Q: The target is a GNAT family acetyltransferase from Polaribacter.

Target sequence: MKIRLSKIEDIPEIMIIINDAKTYLASLKIDQWQNGYPNAEQVENDINNGESYVVVNDENQIMATSMFTLRKEPTYKEVIDGNWVISEDDIYGVIHRMAIKKEHRKLGLATLLFDEFHQQLKKKTYKV

Starting minibinder sequence: NIEEKEKNSTLVVVRLADPDSPYDEKKLLKDLKKIAKNAVVVEAKATDTFKEIVKKLKKEFKKQGIKEKMLDLFEVGPLIMILQIKPKN

A: Every structure here, and every gain, loss or tie, is a computational estimate rather than a measurement.

Q: Does L73I give the binder better affinity than the starting design has?

A: No, predicted affinity is far poorer. Binder L73 rests against target L25 and I30, whereas the mutant has no reliable bound arrangement. Isoleucine branches nearer the backbone, which may fit this helical site badly.

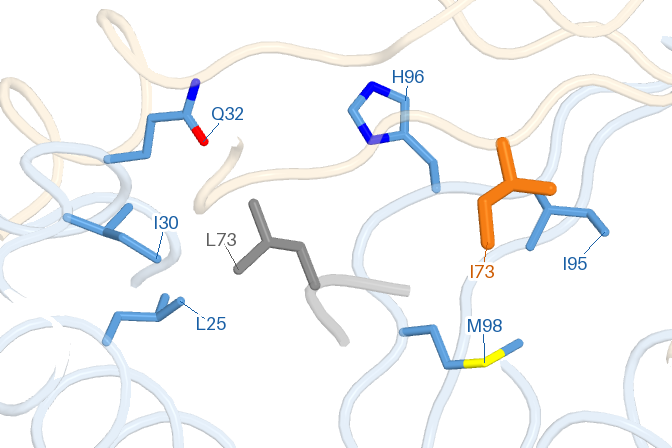
L73I overlaid on the earlier pose, with the old side chain gray, the new one orange, and target residues including L25 and I30 blue. Throughout, dashed lines are the polar contacts of just the one model drawn; the text counts only contacts that most of the models share.

Q: If the Y23S mutant were made, would it lose grip on the target?

A: Yes, its grip is expected to loosen greatly, and its placement becomes uncertain. Binder Y23, in a loop, only grazes target N83, so contacts don't explain so large a loss.

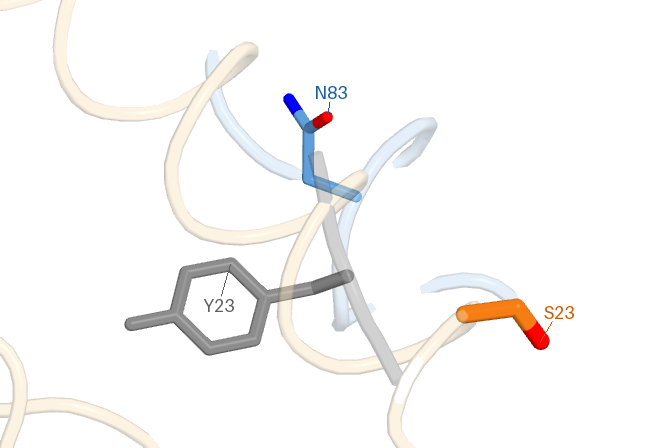
Y23S overlaid on the earlier pose, beside target N83.

Q: Tell me whether P78E affects binding.

A: It seems to: predicted binding improves, making this mutant the incumbent, the design to build on. The binder's loop proline lies against target L25, Q32 and W33. Glutamate instead hydrogen-bonds to W33 and, through its backbone, to Q32. Either the new bonds or a less constrained backbone could be helping.

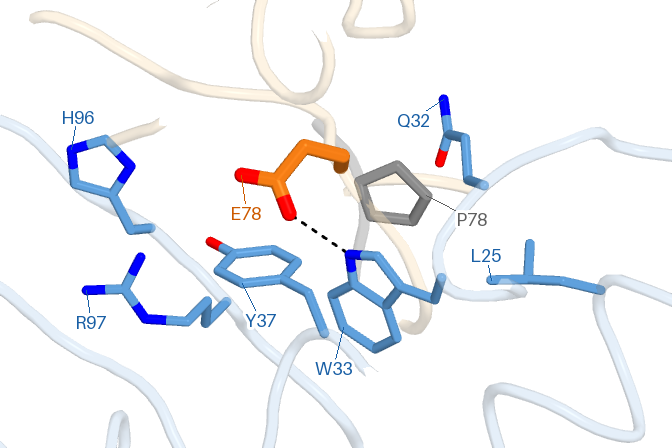
P78E among target L25, Q32 and W33.

Q: How would you classify the effect of G77S on binding?

A: Decreased, by prediction. The binder's loop glycine only skims the target, while serine meets target L25 and forms a backbone hydrogen bond with M98. Those added contacts don't account for a loss; perhaps the turn needs glycine's flexibility.

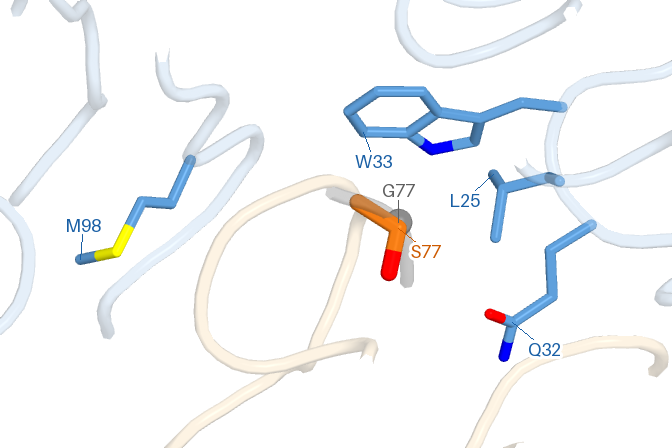
G77S near target L25, Q32, W33 and M98.

Q: Is binding preserved in the I80T mutant?

A: Yes, essentially preserved in the model, and the incumbent keeps I80. Both side chains at this strand position sit against target H96, suggesting that threonine's similar branching is enough.

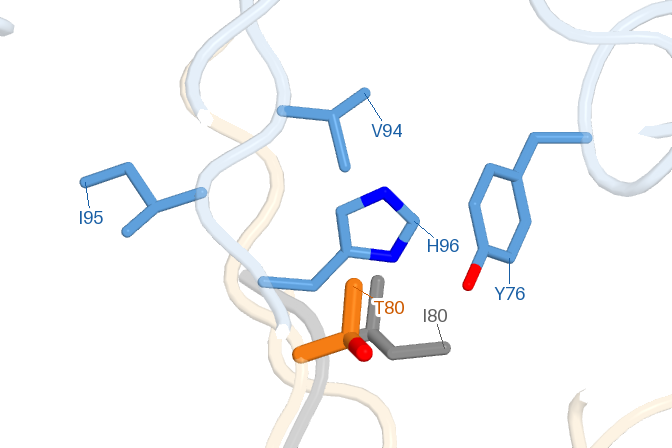
I80T beside target H96, with Y76, V94 and I95.

Q: Does L16K+S21A give better affinity than the incumbent has?

A: No, poorer computed affinity. Binder L16, on the first strand, leans on target H118, while lysine finds no lasting partner. The new loop alanine reaches target I86. Losing the leucine's packing may outweigh that, but the two effects can't be separated.

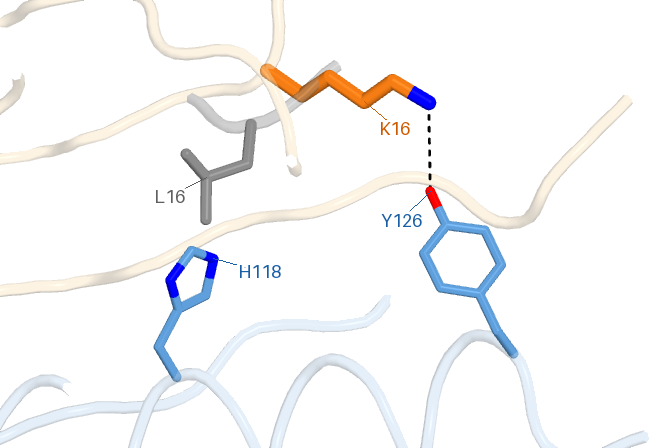
L16K with target H118 and Y126.

Q: Would the E75D mutant lose grip?

A: Yes, its modelled grip loosens. Binder E75, in the fourth helix, hydrogen-bonds to the backbones of target I100 and K106 and lies against I100 and A110. Aspartate keeps both bonds but exchanges target A110 for R105, so its shorter reach may matter. Binder K5 also comes near the like-charged target R97.

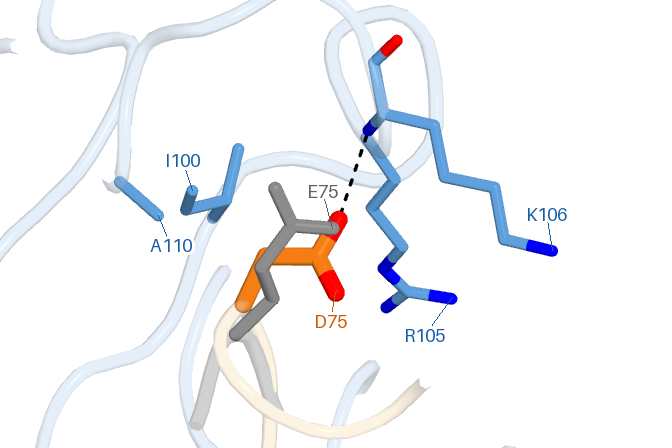
E75D among target I100, R105, K106 and A110.

Q: Tell me whether E6L affects binding.

A: It seems to: predicted binding weakens sharply. Binder E6, in the first helix, touches target T75 and hydrogen-bonds to Y76. Leucine's side chain can't make that bond, which may be why no convincing complex emerges.

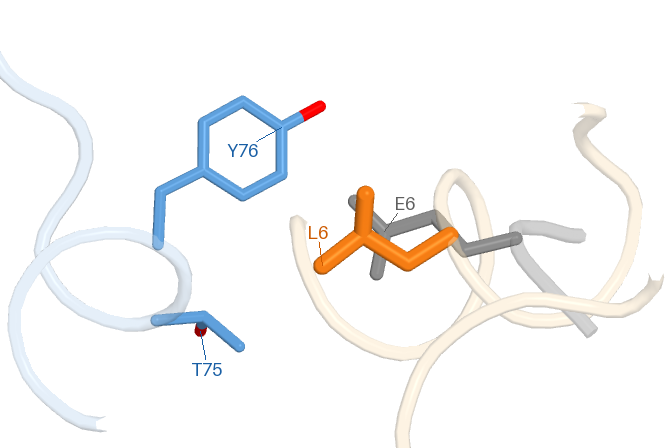
E6L with target T75 and Y76.

Q: Classify the effect of I53V+F74Y on binding.

A: Greatly decreased, as computed. In the binder's third helix, the smaller valine nearly loses target F114. In the fourth, F74 nestles against target I95 and M98, whereas tyrosine meets A110 instead. A hydroxyl may be unwelcome in that greasy patch, though either substitution could be responsible.

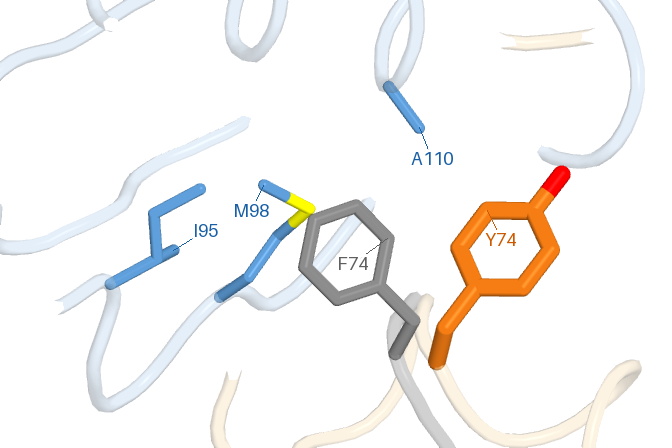
F74Y with target I95, M98 and A110.

Q: Is binding preserved in S9M+L83V?

A: No, the prediction is reduced binding. Binder loop position 9 makes only glancing contact either way. Binder L83 pairs its strand backbone with target G93 and touches F114; valine loses both and meets target L121. Disturbed strand pairing is a plausible cause, although L83V isn't tested alone.

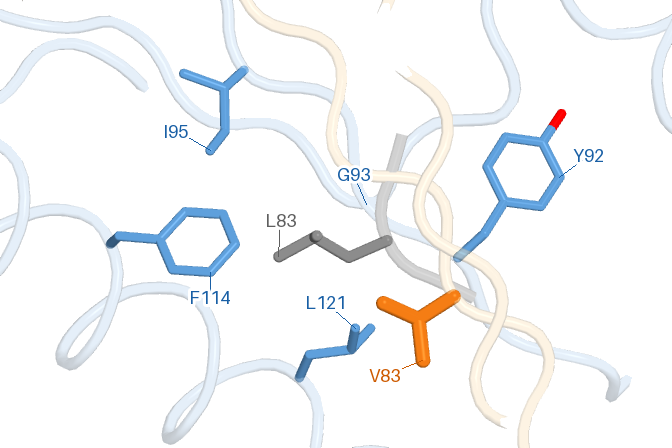
L83V near target G93, F114 and L121.

Q: Does E75Y improve on the incumbent's affinity?

A: No, expected affinity is poorer. Tyrosine keeps the backbone bond to target I100 and contacts R105 and A110, but lacks the hydrogen bond to K106's backbone. Extra bulk apparently doesn't replace glutamate's fit.

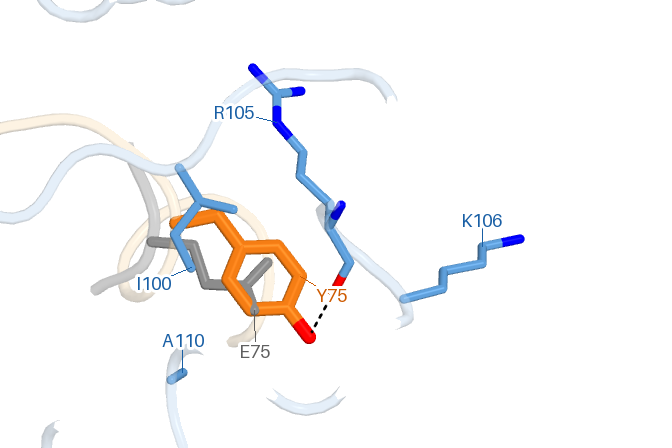
E75Y among target I100, R105, K106 and A110.

Q: If I80S were made, would it lose grip?

A: Yes, its grip is predicted to loosen. Serine scarcely reaches target H96, which both isoleucine and threonine contact. This suggests that the position tolerates a hydroxyl but needs the bulk of a branched side chain.

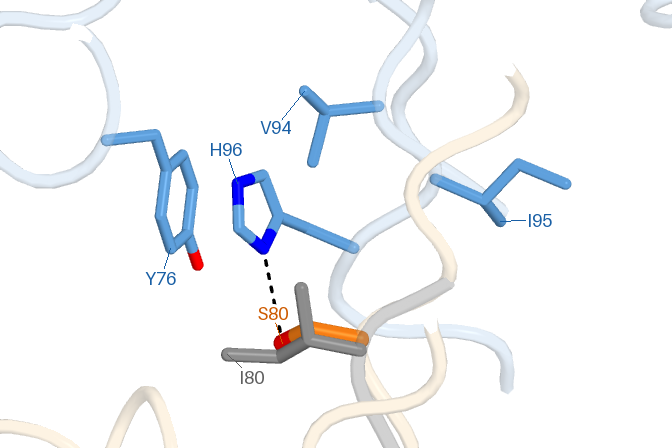
I80S with target Y76, V94, I95 and H96.

Q: Tell me whether E75I+V76I affects binding.

A: It seems to: modelled binding weakens. Binder I75 still touches target I100 and A110 but makes neither of glutamate's hydrogen bonds. Binder I76 keeps target Y24 and R105 while losing A21. The result fits a preference for E75, though both substitutions may contribute.

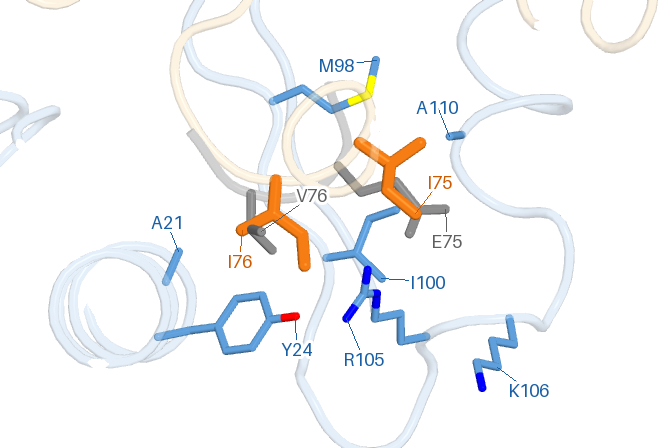
E75I+V76I near target A21, Y24, I100, R105, K106 and A110.

Q: Is binding increased, decreased or unchanged by K27R+V41M?

A: Decreased, in the prediction. Binder K27, in the second helix, hydrogen-bonds to target N83, which arginine merely brushes. On the second strand, V41 has no regular partner and methionine only grazes target W84. The lost bond may be the cost, but neither substitution is isolated.

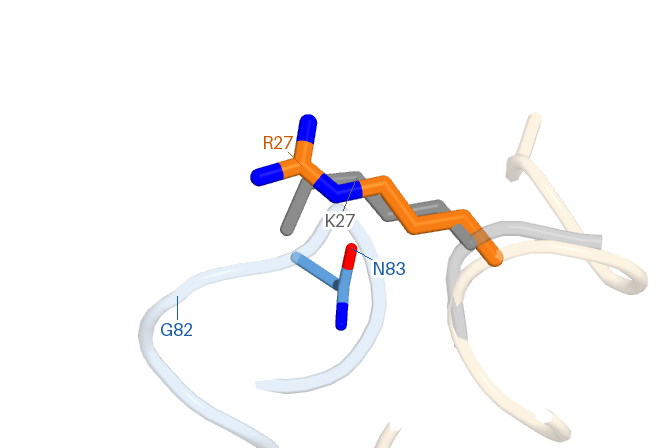
K27R beside target G82 and N83.

Q: Is binding preserved with E78A?

A: Yes, computed binding is about the same, and the incumbent keeps E78. Alanine gives up the hydrogen bonds to target Q32 and W33 at no clear cost. The earlier gain from P78E may therefore owe more to removing proline than to adding glutamate.

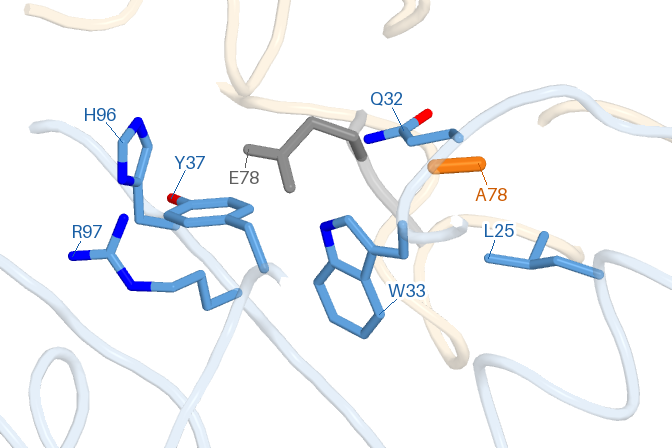
E78A among target L25, Q32 and W33.

Q: Does Q84N+P87E give better affinity than the incumbent has?

A: Yes, better predicted affinity, and this becomes the incumbent. On the binder's third strand, asparagine retains glutamine's contacts with target W84 and Y92. In the following loop, proline's contacts with target D89 and T125 give way to glutamate lying against and hydrogen-bonding to Y126. Nearby, binder L83 gains target I95, while binder I85 loses its backbone bond to target I91 and its packing against L121 and K122. The new bond may help, but the credit belongs to the pair.

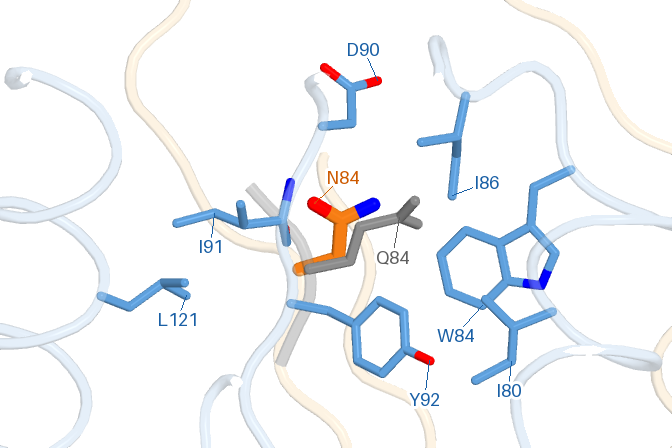
Q84N with target residues including W84 and Y92.

Q: Would the A17L mutant lose grip?

A: Yes, its computed grip loosens, so A17 stays. Neither side chain at this binder loop position holds a consistent target contact, and the shifts elsewhere offer no clear explanation.

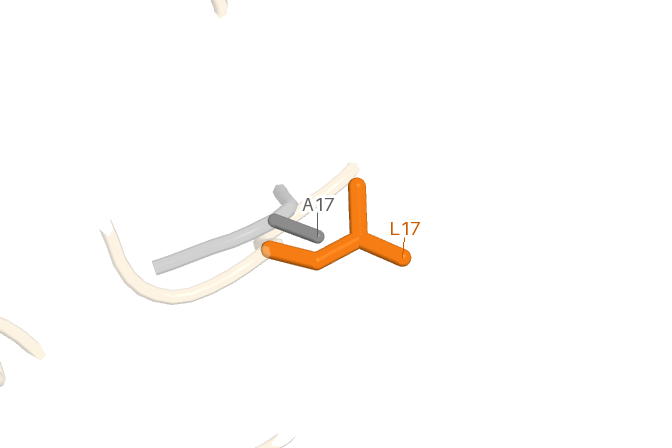
A17L, with no target residue close enough to draw.

Q: Which design is best overall?

A: The one carrying P78E+Q84N+P87E, which is predicted to bind far better than the start, with a confidently modelled interface.

Final sequence: NIEEKEKNSTLVVVRLADPDSPYDEKKLLKDLKKIAKNAVVVEAKATDTFKEIVKKLKKEFKKQGIKEKMLDLFEVGELIMILNIKEKN

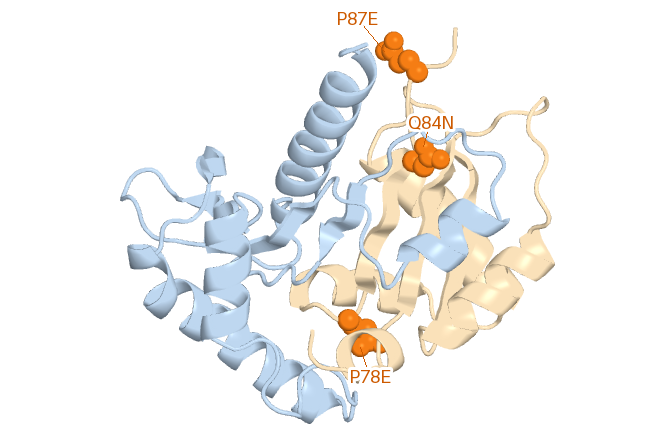
The final complex, with the target pale blue, the binder pale orange and the side chains changed by P78E+Q84N+P87E as orange spheres.

Q: What does this target want from a binder?

A: The predictions favor a strand that pairs with the target's backbone, binder M81 with target I95 and binder L83 with target G93. Around it they favor hydrophobic side chains: binder F50, I53, M81 and L83 against target F114, and binder F74 against target I95 and M98. Binder position 80 suits a branched residue, isoleucine or threonine, against target H96.

In the binder's fourth helix and the turn after it, they favor leucine at 73, glutamate at 75, glycine at 77, and glutamate or alanine in place of proline at 78. Elsewhere they favor binder N84 together with E87, the latter reaching target Y126, and keeping binder E6, A17 and Y23, even though the final contacts don't show why those three matter.

They disfavor assuming that similar side chains are interchangeable, as L73I and E75D show, and shrinking position 80 to serine. On the weaker evidence of paired substitutions, it also seems safer to keep binder L16, K27, I53, F74 and L83.